The target is a bacterial NADPH-dependent 7-cyano-7-deazaguanine reductase.

Target sequence: MKKEILEVFDNRFPDRDYTIEIVNPEFTSVCPKTGLPDFGTITISYIPDKVCIELKSLKYYYLEFRNAGIFYENVTNTILDHMVETLRPREITVTTEWKARGGITETVSVSWSACGD

Starting minibinder sequence: SRRARREALREKFRRYFPDMPDEYFEGLAEILDIFGGDVDAMLSEFAYLPERAGVDPAIFRRLLEELAALR

Backbone model:
């Protein structure tokens, strides 16, 4: 995936901790086994340090996964790694919720913290 | 009956998707449900699916229409 698509802007309030939650209910990628599309909701929750994520760039970043044959767990961890590399946040959690396949639903959650890395 | 038609369609999927027929039967039905049974909307969004599956586009559309009729 192309993390270079992600853009940032300065956090104007670095002296306080505040949480930014970004929900994309229309995420899609491709099942590597069947080639069928998978549908999910991605939630990014983070406490910014020096920069914040620019939302239009995040939208285009998510679109790069549309044709990517990638397991749910790998989607979630890849997005975390790219967000950490781009934002260097104080804390971040990436959570993905996937629509059922064969009656089974899956939620994947992964966190990173500047202090607890 | 509806159950009989469903099983006949599942058997037809074994013919067209021999490697993973049950996965395709259930998967395409689940995706179609996301589109509210709208075959045209689904294929407009995912026009690449017939080629990826190695199935003639007209046959693929017909299979989706049969799935929609079972709803």
């Amino acid at each position: 995936m192309k993390k270079e698509i992600l853009e940032v802007f300065d956090n104007r309030f670095p002296d306080r901790d505040y949480t930014i939650e970004i929900v994309n209910p229309e995420f899609t990628s491709v099942c590597p086994k069947t080639g069928l599309p998978d549908f999910g909701t991605i939630t990014i929750s983070y406490i910014p340090d020096k920069v914040c994520i620019e939302l239009k760039s995040l939208k285009y970043y998510y679109l790069e996964f549309r044709n990517a044959g990638i397991f749910y767990e790998n989607v979630t961890n890849t997005i975390l790694d790219h967000m950490v590399e781009t934002l260097r946040p104080r804390e971040i959690t990436v959570t993905t919720e996937w629509k059922a396949r064969g009656g089974i639903t899956e939620t994947v959650s992964v966190s990173w913290s500047a202090c607890g890395d | 009956s509806r159950r009989a038609r469903r099983e006949a369609l599942r058997e037809k999927f074994r013919r067209y998707f021999p490697d993973m027929p049950d996965e395709y039967f259930e998967g395409l039905a689940e995706i179609l449900d996301i589109f509210g049974g709208d075959v045209d909307a689904m294929l407009s969004e995912f026009a690449y699916l017939p080629e990826r599956a190695g199935v003639d586009p007209a046959i693929f559309r017909r299979l989706l229409e049969e799935l929609a009729a079972l709803r």

Every structure here is predicted, and every verdict on binding is computed from those structures rather than measured.

## Round 1

The binder receives methionine in place of Glu23, proline in place of Glu30 and serine in place of Phe46. Predicted affinity falls sharply, and the starting design remains the parent sequence.

The variant has no reliable binding position. In the parent, Glu23 only grazes the target, but Glu30 forms a salt bridge with target Arg101 and a hydrogen bond to the Gly102 backbone, while Phe46 rests against target Pro37 and Phe39. Proline removes the charge and may distort helix 2, and serine gives up an aromatic surface. Either could account for the loss.

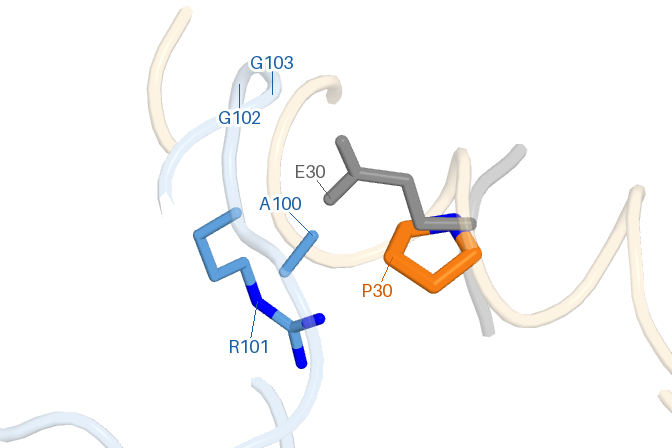
Proline in place of Glu30, overlaid on the parent pose near target Arg101 and Gly102, with the old side chain gray, the new one orange and target residues blue. Only one of the repeated predictions is pictured each time, with dashes for its possible hydrogen bonds; some don't hold up in repeat predictions, and the text doesn't count them.

## Round 2

Valine goes in place of Ile31, phenylalanine in place of Tyr48 and tyrosine in place of Phe60. Computed binding goes up, and this becomes the parent sequence.

On helix 2, the smaller Val31 keeps target Pro37 and Phe39 but lets go of Leu36. On helix 4, Tyr48 only brushed the target, whereas Phe48 settles against its Val30 and Asn67. Position 60 stays off the interface. Binder Arg52 gains a hydrogen bond to the target's Asn67 backbone, while Met20 and Tyr24 lose contacts around target Thr34. Dropping the hydroxyl may let ring 48 sit closer, though its effect is not isolated.

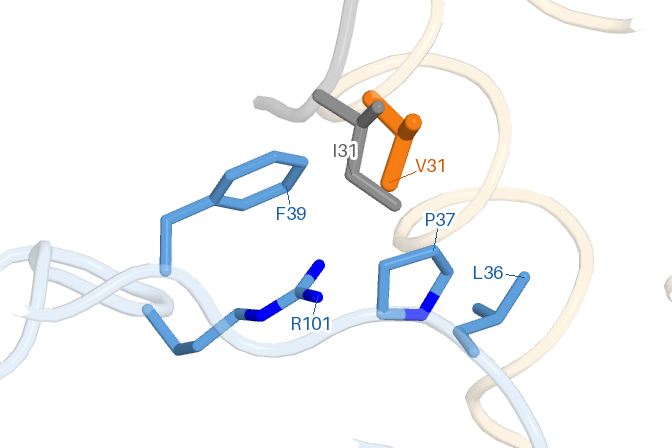
Valine in place of Ile31, with target Leu36, Pro37, Phe39 and Arg101.

## Round 3

With phenylalanine in place of Tyr24 and leucine in place of Phe48, the design badly underperforms in silico. The parent sequence stays.

The complex cannot be modelled with confidence. Tyr24, on helix 2, lay against target Leu36, and Phe48 against target Val30 and Asn67. Both replacements are hydrophobic, so that property alone appears insufficient: the hydroxyl at 24, the flat ring at 48, or both may matter.

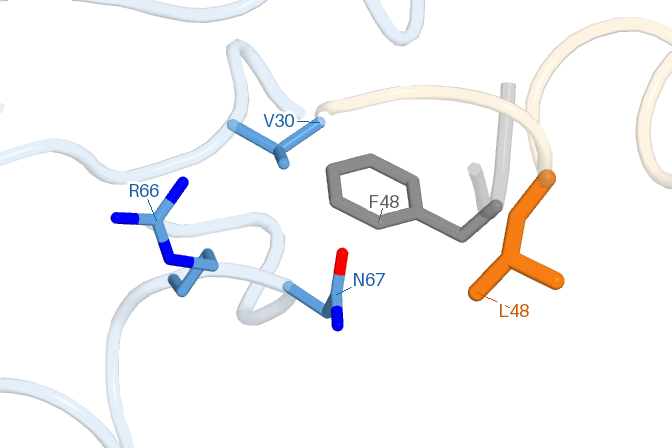
Leucine in place of Phe48, with target Val30, Arg66 and Asn67.

## Round 4

Phenylalanine in place of Leu28, tryptophan in place of Val31 and threonine in place of Phe48 are predicted to be strongly deleterious. None is kept.

No dependable pose emerges. Leu28 and Val31 fitted helix 2 against the target's Leu36, Pro37 and Phe39, and large rings may crowd that patch. Threonine, meanwhile, offers target Val30 far less surface than Phe48 did.

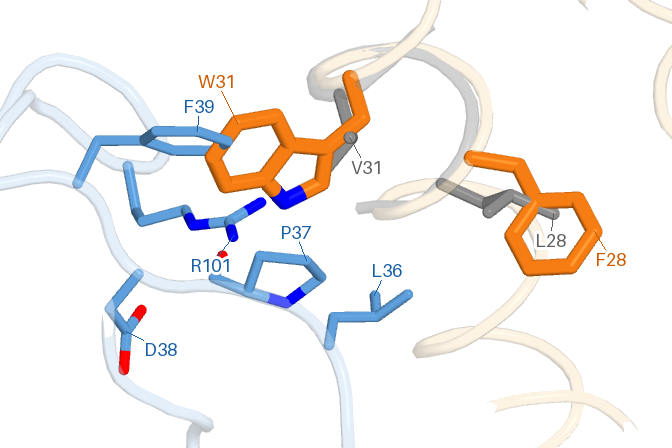
Tryptophan in place of Val31 and phenylalanine in place of Leu28, overlaid on the parent pose near target Leu36, Pro37 and Phe39.

## Round 5

This round puts asparagine in place of Tyr24, isoleucine in place of Leu49 and glutamate in place of Arg52. Predicted affinity falls steeply, leaving the parent sequence unchanged.

The binder's placement becomes uncertain. Arg52, on helix 4, lay along target Val30 and Gly35 and hydrogen-bonded to Asn67, including its backbone. Glutamate is shorter and cannot donate those bonds. Asparagine also removes the ring beside target Leu36, and isoleucine reshapes the side chain that met target Pro37.

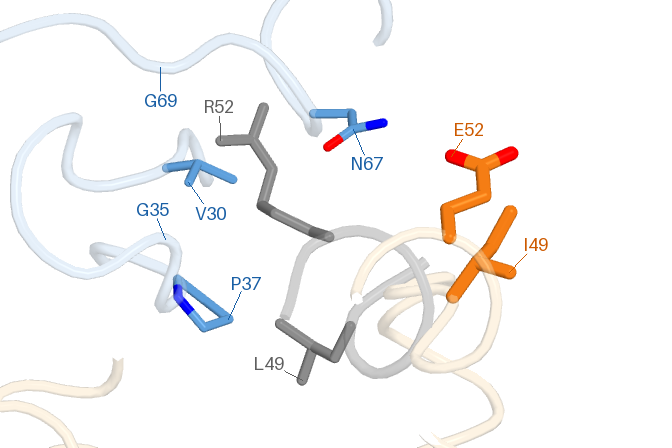
Glutamate in place of Arg52 and isoleucine in place of Leu49, overlaid on the parent pose near target Val30, Gly35, Pro37 and Asn67.

## Round 6

Helix 4 takes threonine in place of Leu49 and tyrosine in place of Arg52. Computed binding goes far down, and both substitutions are dropped.

The prediction settles on no clear arrangement. Threonine is a smaller, more polar partner for target Pro37. Tyrosine can donate a hydrogen bond, but its rigid ring probably cannot follow arginine's path to target Asn67.

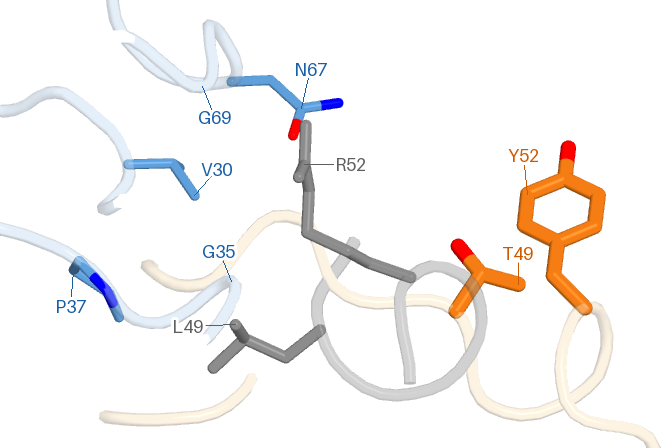
Tyrosine in place of Arg52 and threonine in place of Leu49, overlaid on the parent pose near target Val30, Pro37 and Asn67.

## Round 7

The next variant has isoleucine in place of Val31 and threonine in place of Phe48. It underperforms in silico, so the parent sequence stands.

Ile31 regains target Leu36, although binder Leu28 loses it. Thr48 makes no lasting contact where the ring met target Val30 and Asn67, and Arg52 moves its backbone hydrogen bond from target Asn67 to Gly35. Much of round 2's rearrangement is thus reversed, suggesting that Phe48 helps hold this side of the interface.

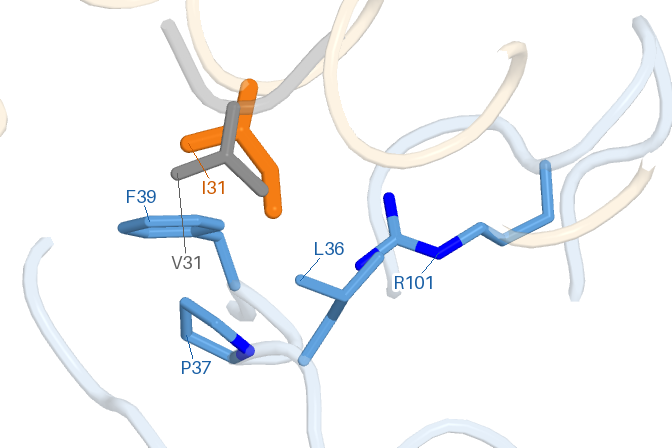
Isoleucine in place of Val31, with target Leu36, Pro37 and Phe39.

## Round 8

Arginine in place of Glu23, leucine in place of Ile34 and glutamine in place of Leu49 make predicted affinity fall heavily. The variant is set aside.

Its docking is unresolved. Glu23 only skimmed target Thr34, whereas Ile34, on helix 2, leaned on target Phe39 and Lys99, and Leu49 on Pro37. A polar amide against that proline is a plausible cost, but the charge reversal and altered branching may contribute.

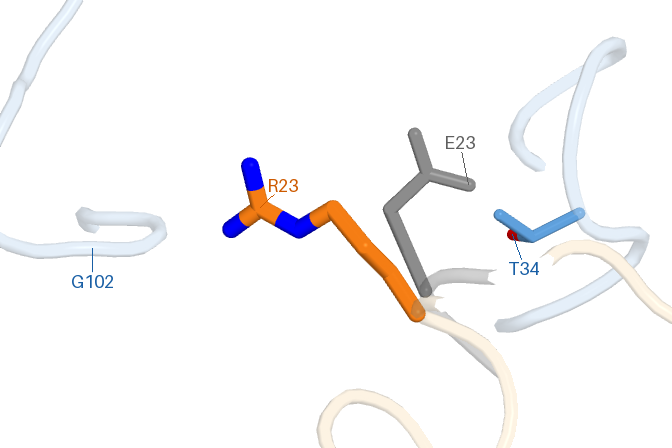
Arginine in place of Glu23, overlaid on the parent pose near target Thr34 and Gly102.

## Round 9

Here the binder has alanine in place of Tyr24, isoleucine in place of Glu30 and methionine in place of Phe46. The combination is predicted to be highly deleterious and is discarded.

No convincing complex forms in the model. Alanine gives up the ring beside target Leu36, and isoleucine cannot pair with target Arg101. Flexible methionine may be a poor substitute for the loop residue Phe46, which spanned target Thr28, Pro37 and Phe39.

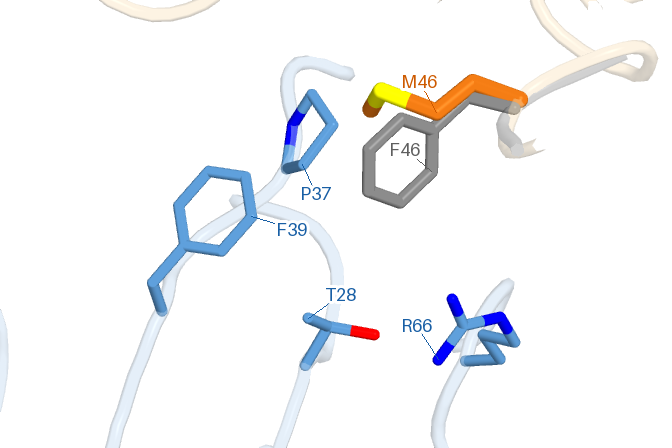
Methionine in place of Phe46, overlaid on the parent pose near target Thr28, Pro37 and Phe39.

## Round 10

Given valine in place of Tyr24 and isoleucine in place of Phe48, computed binding goes down markedly. The parent sequence is retained.

The pose is again in doubt. Compact, branched side chains may lack the reach of the rings that met target Leu36 and Val30. As in round 3, the two positions change together, so their costs cannot be separated.

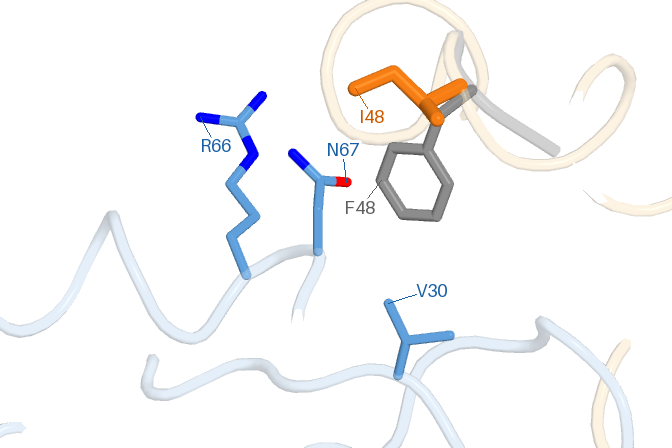
Isoleucine in place of Phe48, with target Val30, Arg66 and Asn67.

## Round 11

Aspartate in place of Glu45 and proline in place of Ala47 are predicted to be beneficial. Both enter the parent sequence.

On helix 3, Glu45 formed a salt bridge with target Arg66, while Asp45 hydrogen-bonds to that residue through its own backbone. Position 47 has no regular target contact either way, but proline may stiffen the loop between Phe46 and Phe48. Glu30 now also lies against target Arg101 and Leu49 against Leu36, while Arg52 leaves target Val30. The gain may reflect better seating overall.

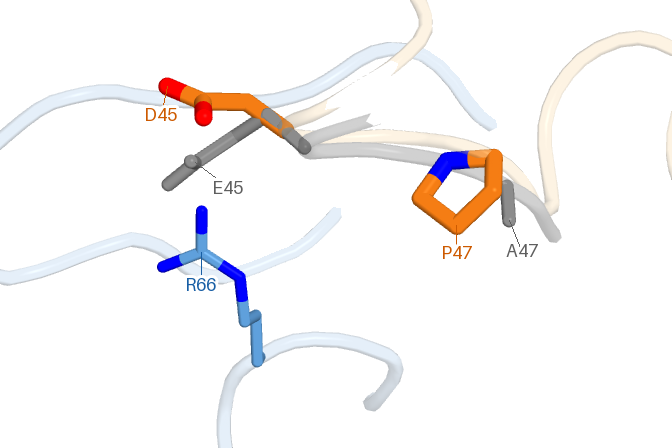
Aspartate in place of Glu45 and proline in place of Ala47, with target Arg66.

## Round 12

Helix 2 receives isoleucine in place of Tyr24, methionine in place of Leu28 and lysine in place of Glu30. The result underperforms by a wide margin in silico and is not kept.

Met28 still meets target Leu36, but Ile24 only grazes Thr34 and Leu36. Lys30 loses glutamate's links to target Arg101 and Gly102, plausibly through charge repulsion. Binder Gly27, Ile34 and Phe35 also lose contacts, and gains by Asp45 and Phe46 at target Arg66 do not compensate.

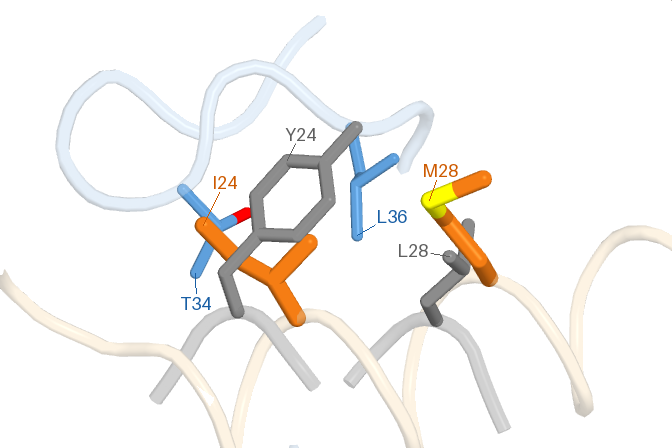
Isoleucine in place of Tyr24 and methionine in place of Leu28, with target Thr34 and Leu36.

## Round 13

With alanine in place of Gly27, arginine in place of Ala41 and alanine in place of Pro50, predicted affinity falls a long way. The parent sequence holds.

The backbone of Gly27, in helix 2, hydrogen-bonded to target Arg101. Ala27 makes only glancing contact, perhaps because its methyl group prevents a close approach. Positions 41 and 50 remain off the interface, yet Phe48 loses target Val30 and Asn67, and Leu49 loses Pro37. Removing Pro50 may shift helix 4.

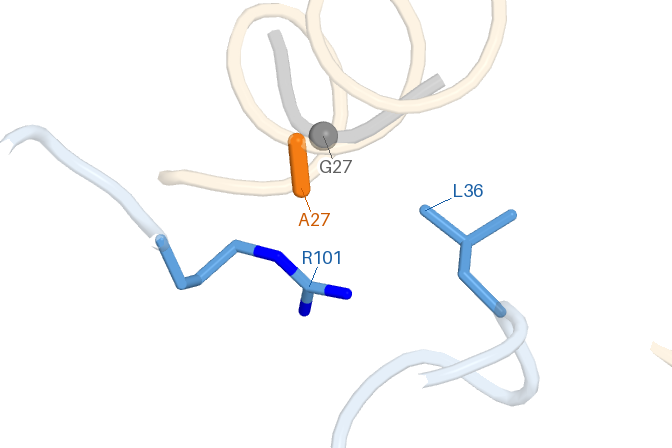
Alanine in place of Gly27, with target Leu36 and Arg101.

## Round 14

The substitutions are alanine in place of Pro21, leucine in place of Glu23 and tyrosine in place of Leu28. Computed binding goes down sharply, and none carries forward.

The model cannot place this binder securely. Pro21, in a loop, rested on target Thr34, which Glu23 only brushed. Alanine may loosen that loop, while tyrosine may be too bulky where Leu28 met target Leu36.

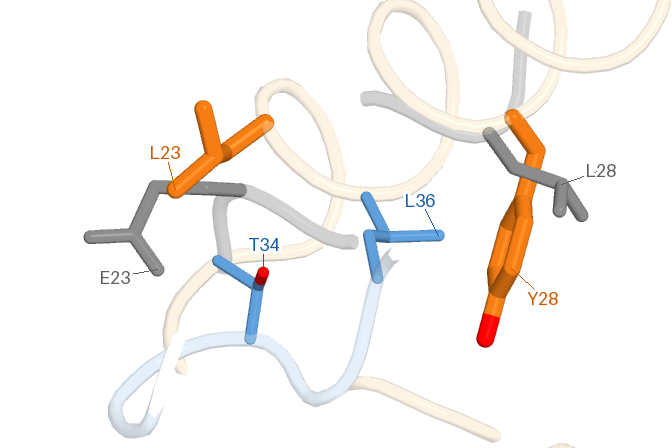
Leucine in place of Glu23 and tyrosine in place of Leu28, with target Thr34 and Leu36.

## Round 15

Histidine in place of Glu23, tryptophan in place of Leu28 and glutamate in place of Asp45 are predicted to be severely deleterious. The parent sequence continues unchanged.

Glu45 restores the salt bridge to target Arg66, and Trp28 still touches target Leu36, while His23 sits clear of the target. However, Tyr24 loses target Leu36, Gly27 loses Arg101 and Ile34 loses Lys99. Tryptophan's bulk may displace helix 2, at a cost the salt bridge cannot repay.

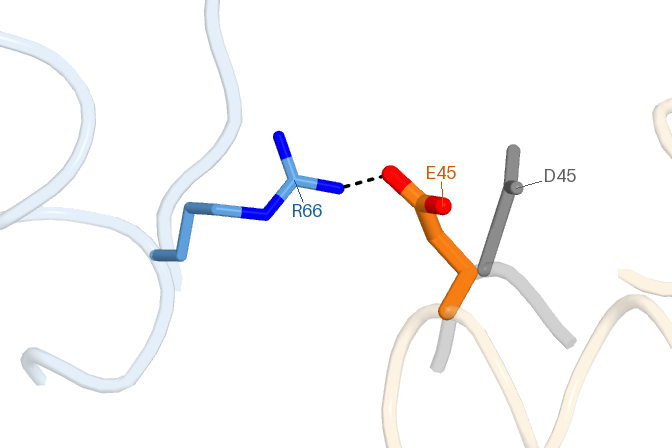
Glutamate in place of Asp45, with target Arg66.

## Round 16

Carrying methionine in place of Phe35, asparagine in place of Phe46 and methionine in place of Leu49, the binder greatly underperforms in silico. All three are rejected.

No trustworthy pose remains. Phe35, on helix 2, met target Phe39, Phe46 covered target Thr28, Pro37 and Phe39, and Leu49 met target Leu36 and Pro37. Flexible or polar replacements probably match this largely nonpolar surface less well.

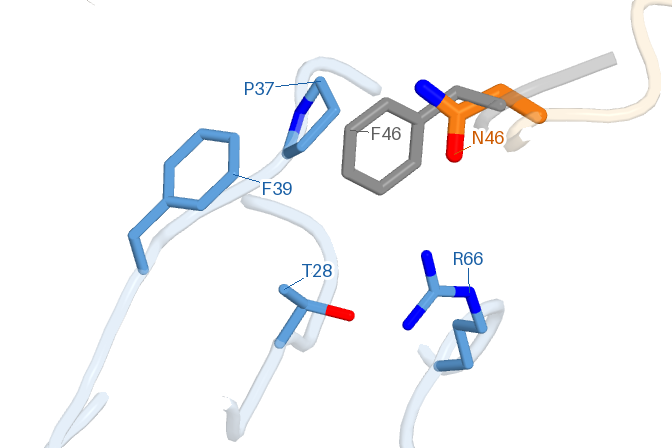
Asparagine in place of Phe46, overlaid on the parent pose near target Thr28, Pro37 and Phe39.

## Round 17

The binder takes glutamate in place of Tyr16, lysine in place of Pro18 and alanine in place of Arg62. Predicted affinity rises, making this the parent sequence.

These positions, in helix 1, the following loop and helix 5, make no persistent target contact before or after. Arg52 regains target Val30 and Leu49 loses target Leu36. The contacts do not explain the gain, which may come indirectly from the binder's fold or charge.

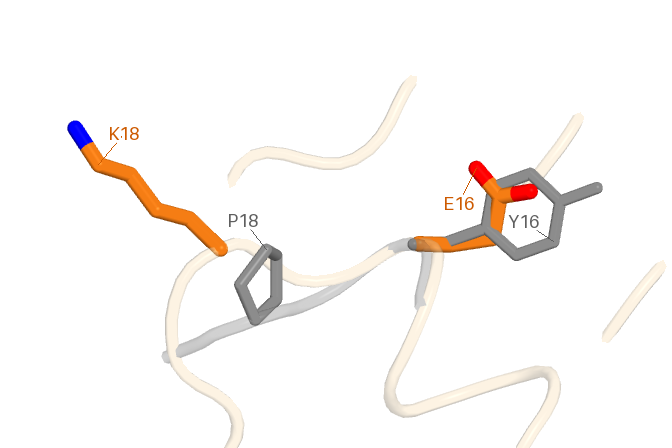
Glutamate in place of Tyr16 and lysine in place of Pro18, with no target residue near enough to be drawn.

## Round 18

Leucine goes in place of Val31, tyrosine in place of Phe46 and valine in place of Leu49. Computed binding goes down steeply, so the parent sequence is kept.

These modest chemical changes leave the binding mode undefined. Leucine adds bulk beside target Phe39, tyrosine brings a hydroxyl to the Thr28, Pro37 and Phe39 patch, and valine shortens the reach to Pro37. The fit here appears sensitive to shape.

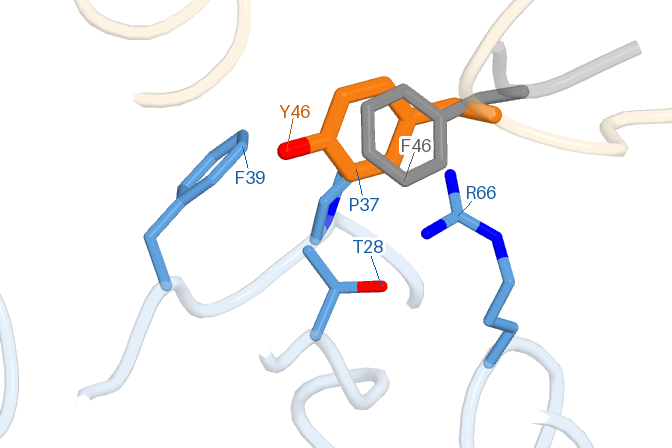
Tyrosine in place of Phe46, overlaid on the parent pose near target Thr28, Pro37 and Phe39.

## What the target wants

The best design combines the substitutions from rounds 2, 11 and 17. It far outperforms the start in silico, with a confidently predicted interface.

Final sequence: SRRARREALREKFRREFKDMPDEYFEGLAEVLDIFGGDVDAMLSDFPFLPERAGVDPAIYRALLEELAALR

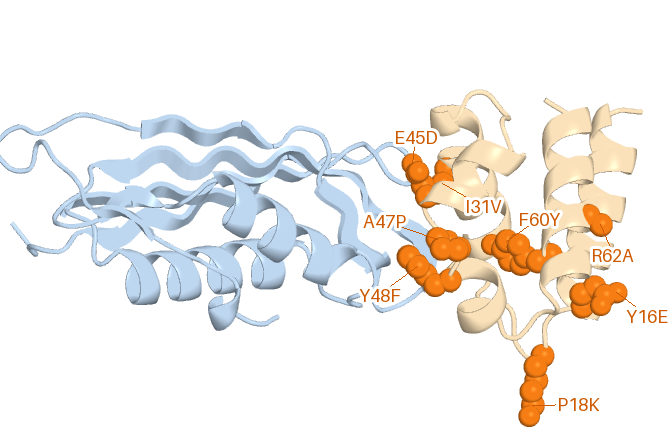
The final complex, with the target pale blue, the binder pale orange and side chains that differ from the start as orange spheres.

The predictions favor close nonpolar cover for the target's Leu36, Pro37 and Phe39. Binder Tyr24 and Leu28 meet Leu36, Phe46 and Leu49 meet Pro37, and Val31, Ile34, Phe35 and Phe46 gather around Phe39. Pro21 adds a contact with target Thr34.

On one flank, the models favor an acidic side chain at binder position 30 for target Arg101 and Gly102, with glycine at 27 so that the backbone can approach Arg101. On the other, they favor phenylalanine at 48 and a long hydrogen-bond donor, arginine, at 52, both against target Val30 and Asn67. Asp45, followed by Pro47 in the loop, serves target Arg66 without a salt bridge.

The predictions argue against aromatic bulk at 28 or 31, giving up the rings at 24, 46 or 48, replacing Leu49, and removing or reversing the charges at 30 and 52. Because every round changes several residues, these preferences are inferred from combinations. The favored designs preserve the nonpolar core while making small changes at the interface and others away from it.